The target, the SRCR domain of the egg peptide speract receptor from the sea urchin Strongylocentrotus purpuratus: IRLIHGRTENEGSVEIYHATRWGGVCDWWWHMENANVTCKQLGFPGARQFYRRAYFGAHVTTFWVYKMNCLGNETRLEDCYHRPYGRPWLCNAQWAAGVECL

The starting design, a minibinder of 91 residues: GYPGLSDDEEDLIEDEFEKFAKENGLDVDPEDLEEKVDGVANVVVNSLNGEDVEKDVDLLADAFKKAIPGFDDKSAKRLKKLRKKLHKKLQ

Co-folded model of the target and the binder:
Amino acid sequence: IRLIHGRTENEGSVEIYHATRWGGVCDWWWHMENANVTCKQLGFPGARQFYRRAYFGAHVTTFWVYKMNCLGNETRLEDCYHRPYGRPWLCNAQWAAGVECL
Amino acid sequence: GYPGLSDDEEDLIEDEFEKFAKENGLDVDPEDLEEKVDGVANVVVNSLNGEDVEKDVDLLADAFKKAIPGFDDKSAKRLKKLRKKLHKKLQ
């Protein structure tokens, strides 16, 4: 995974590498446990905040997943419960999920 | 945490969306029904959490215009009413 378009390396819109391409996470059901798993996977202690509605800008144009529901103990964001991988055709750049890590 | 919906509340949203589609003469592909209901549920949950969802409803209506044959500006206005109805039923 990676964070893009943050002011620092500890924040940004979330992208997942899947099927040889980077794609975003739709902010539908995006919440704090998702942000914690994201930040821990990147090597940070955890999340300070989660963001919705493309807080870091409407720059994510391809999306992989929505309805991500982490418990908080997963090692990778991809291992959390979510709708099957695909391109959520309803989601768009205005719904990009983001984080700020501790 | 993010507030969830009970199974009964999700069923209510699905039932109301199906009524909405029938009342507007819309033929929604059963394979894609779940995603559309999820989109409505997301906007409703955000509204119940106190967010201003006017932009979210507009974005959802635009997505439905592309995805549902026959979905037009009248359907979009009725979608705004559906969101408000669901908010009242679930608050």
């Amino acid at each position: 995974i990676r964070l893009i378009h943050g002011r620092t390396e500890n924040e940004g819109s979330v992208e997942i590498y899947h099927a040889t391409r980077w794609g975003g996470v739709c902010d539908w059901w995006w919440h704090m446990e998702n942000a914690n798993v994201t930040c821990k996977q990147l090597g940070f202690p955890g999340a300070r905040q989660f963001y919705r509605r493309a807080y870091f800008g409407a720059h994510v144009t391809t999306f992989w997943v929505y309805k991500m529901n982490c418990l908080g103990n997963e090692t990778r964001l991809e291992d959390c419960y979510h709708r099957p991988y695909g391109r959520p055709w309803l989601c768009n750049a205005q719904w990009a999920a983001g984080v700020e890590c501790l | 945490g993010y507030p969830g919906l009970s199974d009964d509340e999700e069923d209510l949203i699905e039932d109301e969306f199906e009524k909405f589609a029938k009342e507007n003469g819309l033929d929604v592909d059963p394979e894609d029904l779940e995603e559309k209901v999820d989109g409505v549920a997301n906007v409703v949950v955000n509204s119940l959490n106190g967010e201003d969802v006017e932009k979210d409803v507009d974005l959802l209506a635009d997505a439905f215009k592309k995805a549902i044959p026959g979905f037009d500006d009248k359907s979009a206005k009725r979608l705004k009413k559906l969101r408000k109805k669901l908010h009242k039923k679930l608050q």

The site lay in the target's loops, which offered aromatic and aliphatic side chains (Trp28, Trp29, Tyr66, Trp89, Leu90, Trp95) alongside positive charges (Arg52, Arg53, Lys67, Arg83, Arg87). The binder met it mainly with helices 2 and 3 and the loop between them. All structures and outcomes described here were computed, and none was measured in an experiment. Each variant was made from the best design so far, called the template, and compared with it.

The first variant was Glu35Phe + Asp56Gln. In binder helix 2, Glu35 had rested against target Trp89 and Leu90 and hydrogen-bonded to the Trp89 backbone; in helix 3, Asp56 had formed a salt bridge with target Arg53. The pair was predicted to weaken binding greatly, and the binder could no longer be placed reliably. Removing two carboxylates beside a basic site may have been costly, as may the bulky ring, but the effects could not be separated.

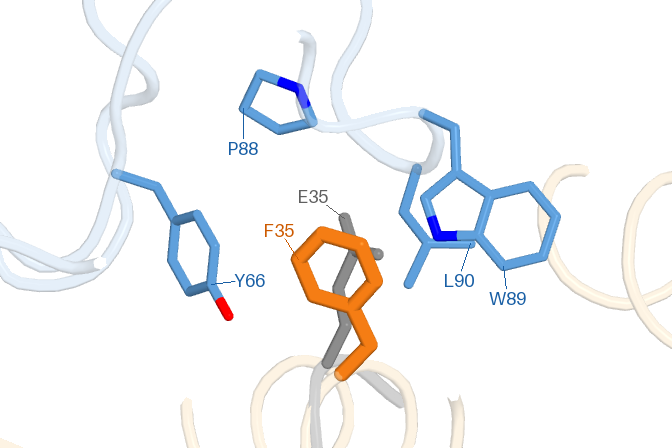
Glu35Phe, laid onto the template's pose near target Tyr66, Pro88, Trp89 and Leu90, with the old side chain gray, the new one orange and target residues blue. These views use one predicted model apiece and draw its polar contacts as dashes; only those that persist from model to model count as bonds in the text.

Ala63Leu enlarged a helix 3 residue whose methyl group lay against target Leu90. The variant came out behind in the prediction, with no well-defined binding mode. The space there probably suited a small side chain better than a branched one.

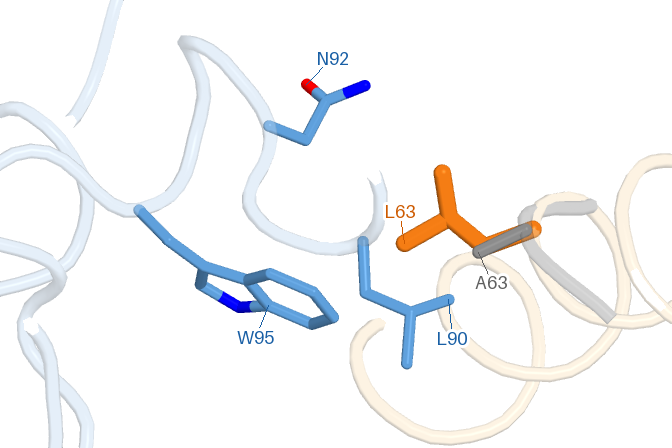
Ala63Leu beside target Leu90, Asn92 and Trp95.

Asn42Leu replaced a helix 2 amide that sat against target Trp28 and Trp29. It was predicted to destabilize the complex, and the binder's position became uncertain. Leucine is close to asparagine in size, so the amide's polarity or flat shape may have mattered even among aromatic rings.

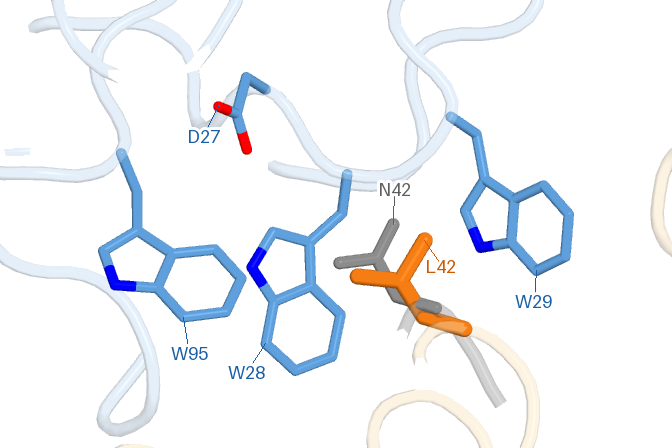
Asn42Leu with target Asp27, Trp28, Trp29 and Trp95.

Val53Gln + Leu60Arg changed a binder loop residue that grazed target Arg53 and a helix 3 residue that grazed target Trp95. The prediction put this variant far behind and gave no dependable arrangement of the two chains. A charge replacing leucine could have disturbed the binder's own packing, although neither mutation was tried alone.

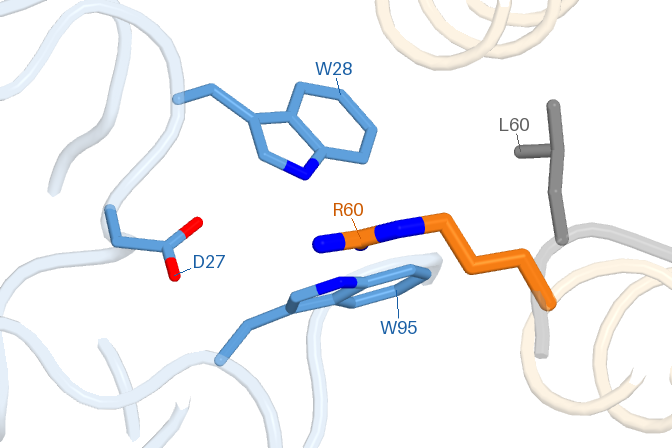
Leu60Arg, laid onto the template's pose near target Asp27, Trp28 and Trp95.

Asp56Trp put an indole in place of the helix 3 carboxylate paired with target Arg53. Binding was predicted to weaken sharply, and no clear pose emerged. Tryptophan can stack on arginine, but here it apparently could not substitute for a compact, oppositely charged partner.

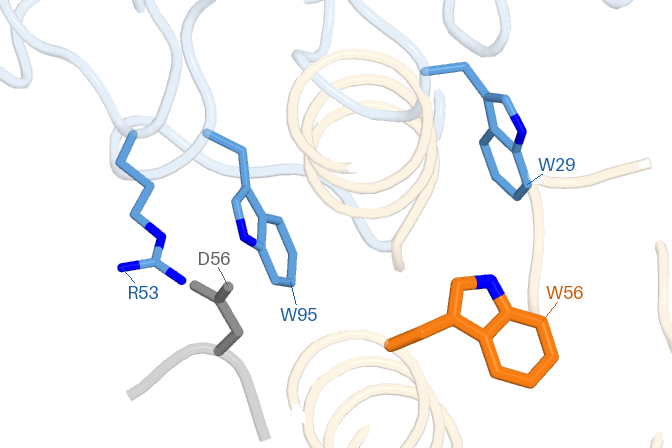
Asp56Trp, superimposed on the template's pose with target Trp29, Arg53 and Trp95.

Glu34Ala shortened a helix 2 residue that lay along target Arg83 and formed a salt bridge with it. The prediction was essentially unchanged, and the starting design remained the template. Ala34 only brushed target Tyr66. The bridge seemed dispensable, perhaps because binder Asp38 also paired with that arginine.

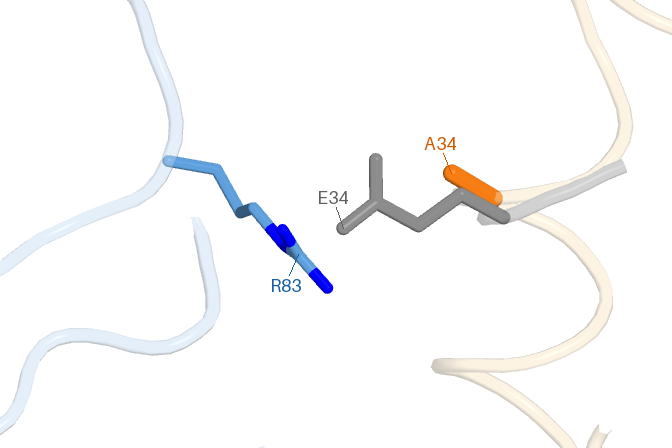
Glu34Ala beside target Arg83.

Val45Leu lengthened a helix 2 residue that had made no consistent contact with the target. It was predicted to strengthen binding greatly, and the variant became the template. Leu45 reached target Trp29, while Glu10 in binder helix 1 gained a salt bridge with target Lys67. The extra carbon probably let the side chain cover more of the indole, and leucine's greater preference for helices may also have helped.

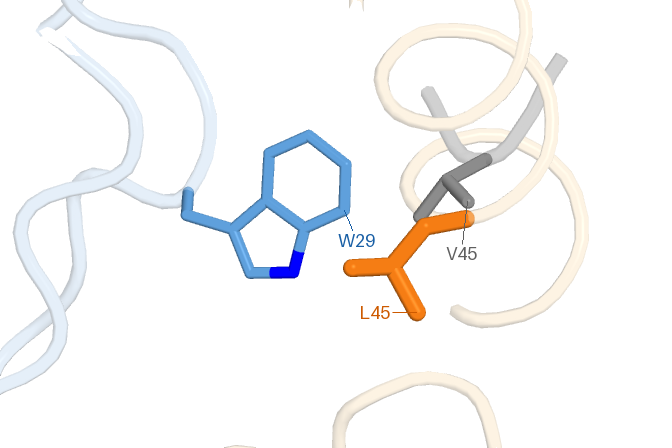
Val45Leu beside target Trp29.

Asn46Leu altered the next residue of helix 2, which had made only glancing contact with target Arg52. It came out ahead in the prediction and was carried forward with Leu45. Leu46 lay against that arginine, plausibly using the nonpolar stretch of its side chain. Elsewhere, binder Leu5 met target Trp29, binder Asp56 paired with target Arg52, and binder Leu59 met target Arg53, which lost its hydrogen bond to the backbone of binder Asp52. Some of the gain may therefore have come from a wider resettling of the interface.

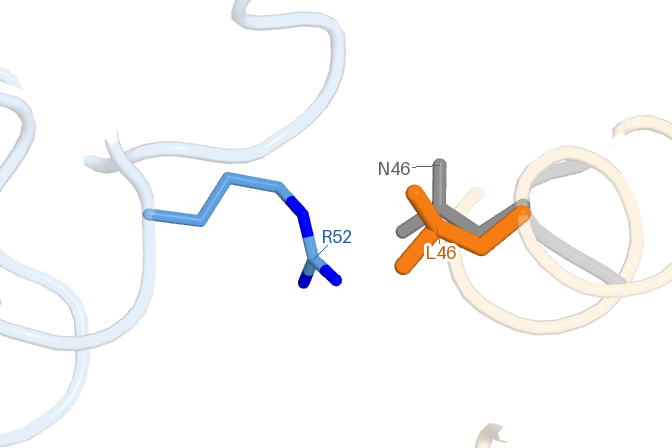
Asn46Leu beside target Arg52.

Glu35Val changed a binder residue that, in this template, touched target Trp28, Tyr66, Pro88 and Leu90 and hydrogen-bonded to the target backbone at Trp89 and Leu90. It was predicted to destabilize the complex severely, leaving no trustworthy pose. A valine side chain cannot make those hydrogen bonds, and with the neighboring residues unchanged, nothing apparently made up for them.

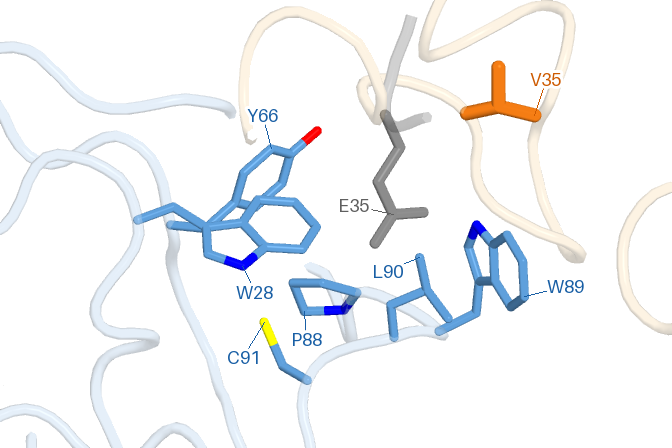
Glu35Val among target Trp28, Tyr66, Pro88, Trp89 and Leu90.

Lys55Glu reversed the charge of a helix 3 residue that lay against target Arg53, positive beside positive. The variant came out level in the prediction and was not kept. Glu55 retained the contact and formed a salt bridge, but binder Asp32 lost touch with target Trp89, and binder Leu59 with target Arg53. Those losses may have offset the better charge match, and exposed salt bridges are often worth little in water.

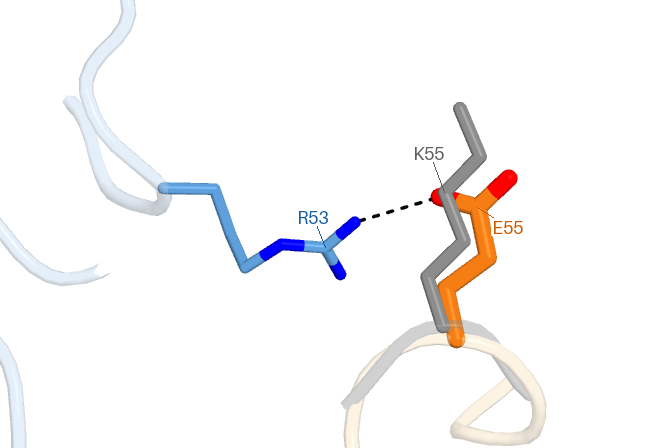
Lys55Glu beside target Arg53.

Asp32Tyr + Glu35Val combined two mutations in helix 2, where Asp32 had leaned on target Trp89 and Glu35 had hydrogen-bonded to the backbone of the same target loop. Binding was predicted to weaken greatly, and the binder found no settled position. Val35 alone had fared similarly, so the tyrosine evidently offered no rescue; its own effect remained unknown.

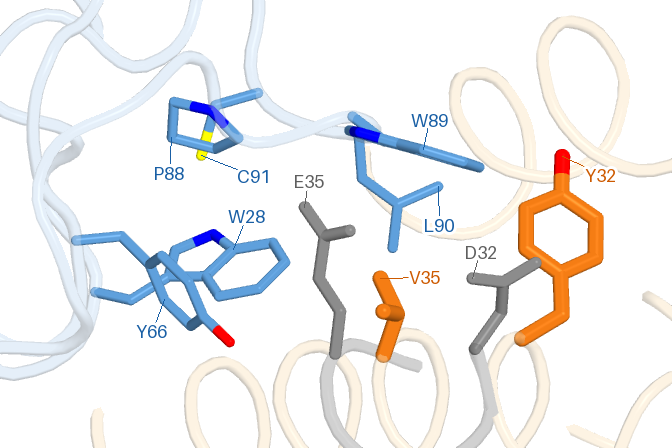
Asp32Tyr + Glu35Val, laid onto the template's pose near target Trp28, Tyr66, Pro88, Trp89 and Leu90.

Glu51Asp + Phe64Ile shortened the binder loop residue paired with target Arg52 and removed a helix 3 ring that touched target Leu90. The variant fell far behind in the prediction, without a reliable docking geometry. Although charge and hydrophobic character were preserved, isoleucine may have filled the ring's space poorly, or aspartate may have placed its charge badly.

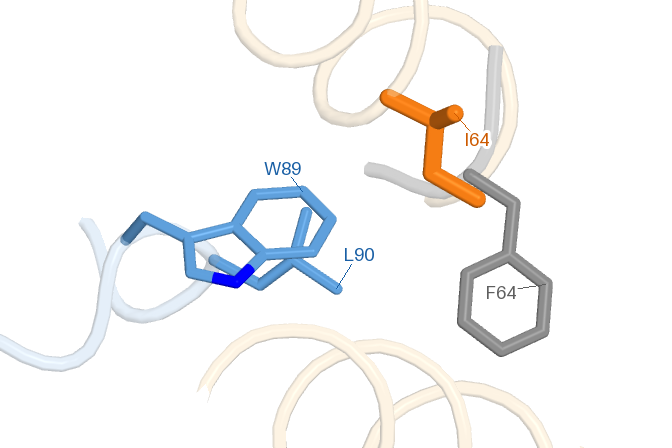
Phe64Ile beside target Trp89 and Leu90.

Gly39Val + Ala41Arg enlarged two helix 2 residues, the glycine just within reach of target Trp28 and the alanine resting on target Trp29. The pair was predicted to destabilize the complex greatly, and the pose became indeterminate. Small residues probably let the helix approach these rings closely, though either mutation could have been responsible.

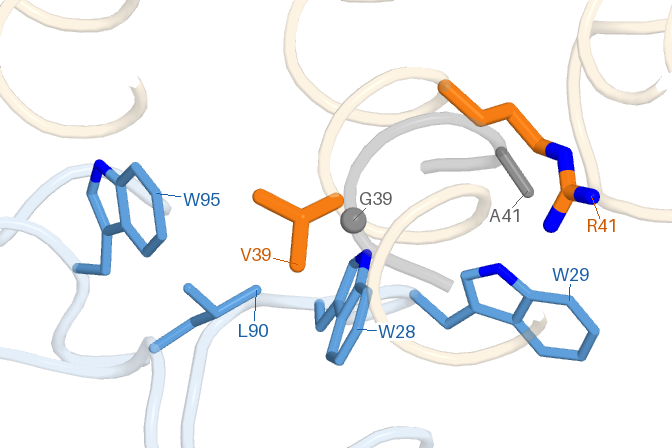
Gly39Val + Ala41Arg with target Trp28, Trp29, Leu90 and Trp95.

Leu60Trp replaced a helix 3 side chain that lightly touched target Trp28 and Trp95. It came out far behind in the prediction. Trp60 did press against target Trp28, Leu90 and Trp95, but binder Leu5, Asp38 and Ala63 lost their respective contacts with target Trp29, Trp28 and Leu90. The indole may have acted as a wedge, gaining local contact at the expense of the overall fit.

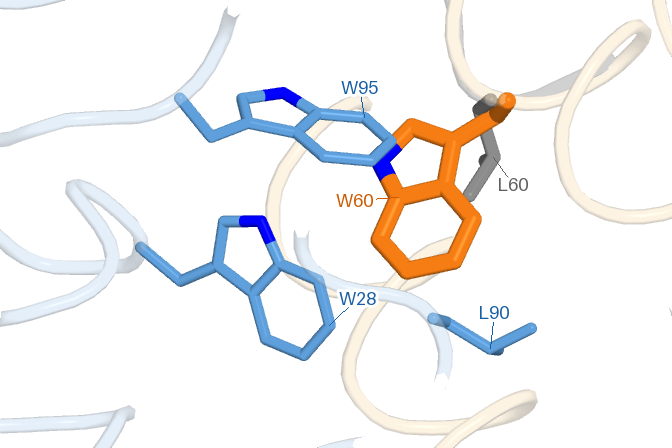
Leu60Trp among target Trp28, Leu90 and Trp95.

Glu35Met exchanged the binder carboxylate that engaged the backbone of target Trp89 and Leu90 for an uncharged chain of similar length. It was predicted to weaken binding substantially, with no convincing placement of the binder. Length alone apparently could not replace the hydrogen bonds in this template.

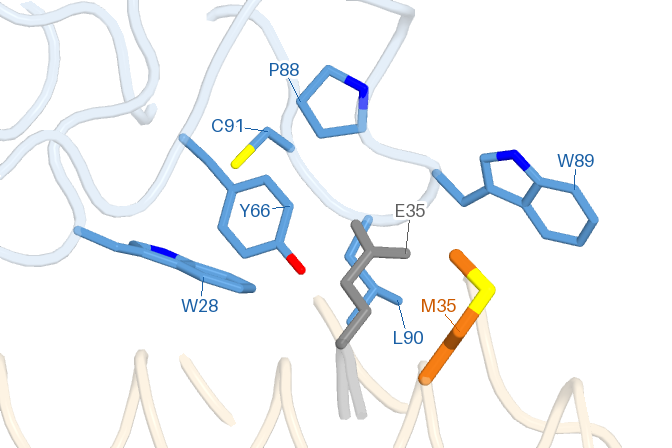
Glu35Met, superimposed on the template's pose with target Trp28, Tyr66, Pro88, Trp89 and Leu90.

Glu51Tyr placed a ring at the binder loop position that formed a salt bridge with target Arg52. Predicted binding stayed about the same, and the template was retained. Tyr51 merely skimmed target Phe50 and Arg52. This bridge thus seemed dispensable too, which cast suspicion on Phe64Ile in the earlier pair without proving it responsible.

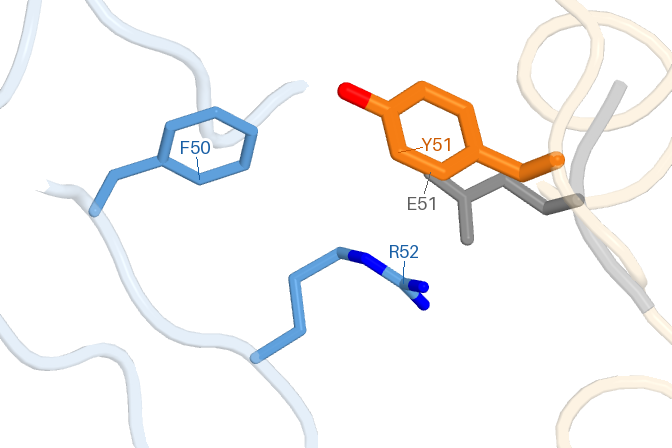
Glu51Tyr beside target Phe50 and Arg52.

Lys36Glu reversed a helix 2 charge at the fringe of target Leu90. The variant drew level in the prediction and was set aside. Glu36 settled against target Trp89 and Leu90, while binder Tyr2, Asp32 and Ala63 lost contact with target Trp29, Trp89 and Leu90, respectively. Gains and losses appeared to cancel.

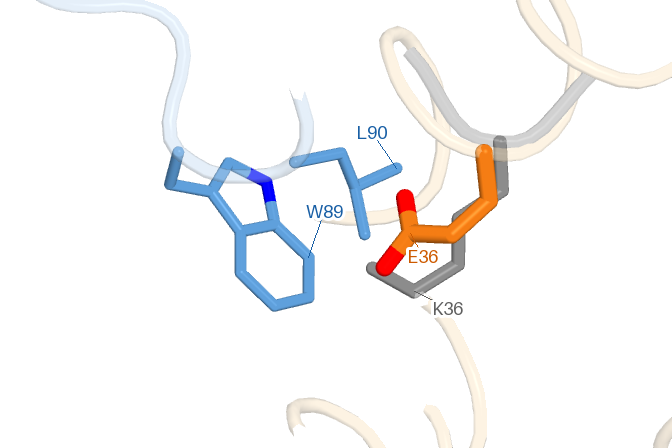
Lys36Glu beside target Trp89 and Leu90.

Glu35Val + Lys36Ile made two adjacent helix 2 residues nonpolar. Glu35 had touched target Trp28, Tyr66, Pro88 and Leu90 and hydrogen-bonded to the target backbone, while Lys36 had grazed target Leu90. The pair was predicted to stabilize the complex and became the template. Val35 nestled against target Trp28, Tyr66 and Trp89, whereas Ile36 still only grazed target Leu90. Because Val35 alone had come out far behind, its effect depended on Ile36, which was never tried by itself. The contacts did not explain this dependence.

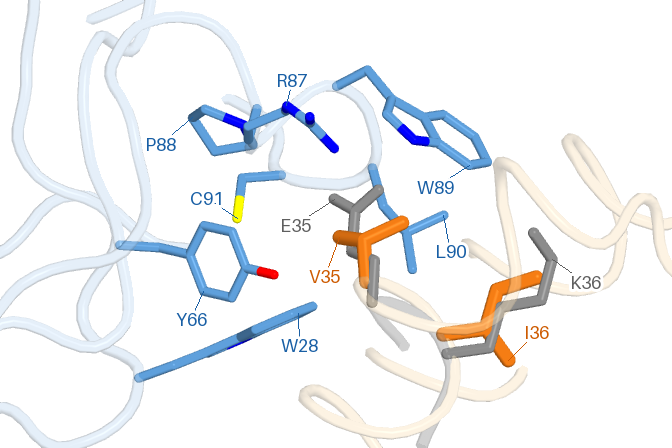
Glu35Val + Lys36Ile with target Trp28, Tyr66, Arg87, Pro88, Trp89 and Leu90.

The best design overall carried Glu35Val + Lys36Ile + Val45Leu + Asn46Leu, all in helix 2. It came out far ahead of the starting design in the prediction, with a confidently modelled interface.

Its sequence: GYPGLSDDEEDLIEDEFEKFAKENGLDVDPEDLEVIVDGVANVVLLSLNGEDVEKDVDLLADAFKKAIPGFDDKSAKRLKKLRKKLHKKLQ

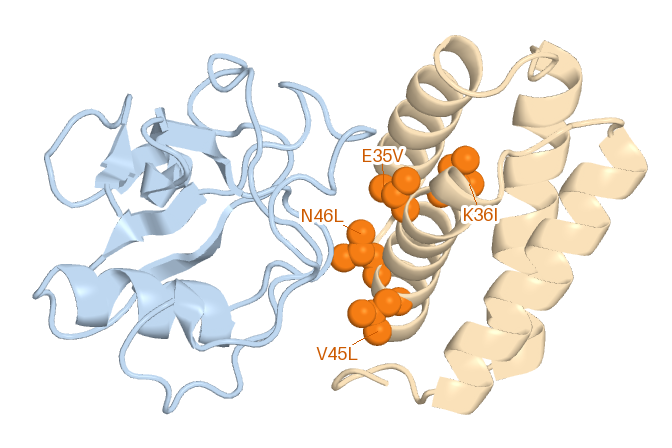
The whole final complex, with the target pale blue, the binder pale orange and the side chains that differ from the start as orange spheres.

The predictions favored a binder that covered the target's aromatic loops with moderately sized nonpolar side chains. The clearest gain came from leucine at binder position 45, against target Trp29, followed by leucine at 46, along target Arg52. Binder position 35 worked as glutamate, bonded to the target backbone, or as valine when isoleucine occupied 36, the latter pairing being preferred. Binder Asn42, which in the final model lay against target Trp28 and Trp29 and hydrogen-bonded to the Trp29 backbone, was favored over leucine.

Around this center, acidic binder residues met the target's positive charges. Binder Asp56 paired with target Arg52 and Arg53, and both variants that replaced it fell far behind. Binder Asp38 engaged target Tyr66, Lys67 and Arg83, though it was never varied. Other salt bridges mattered less: removing those at binder positions 34 or 51, or adding one at 55, made little predicted difference.

The predictions disfavored extra bulk where the surfaces already met, notably tryptophan at binder position 60 and leucine at 63. On the weaker evidence of paired mutations, they also favored keeping binder Gly39 and Ala41 small, Leu60 uncharged and Phe64 aromatic.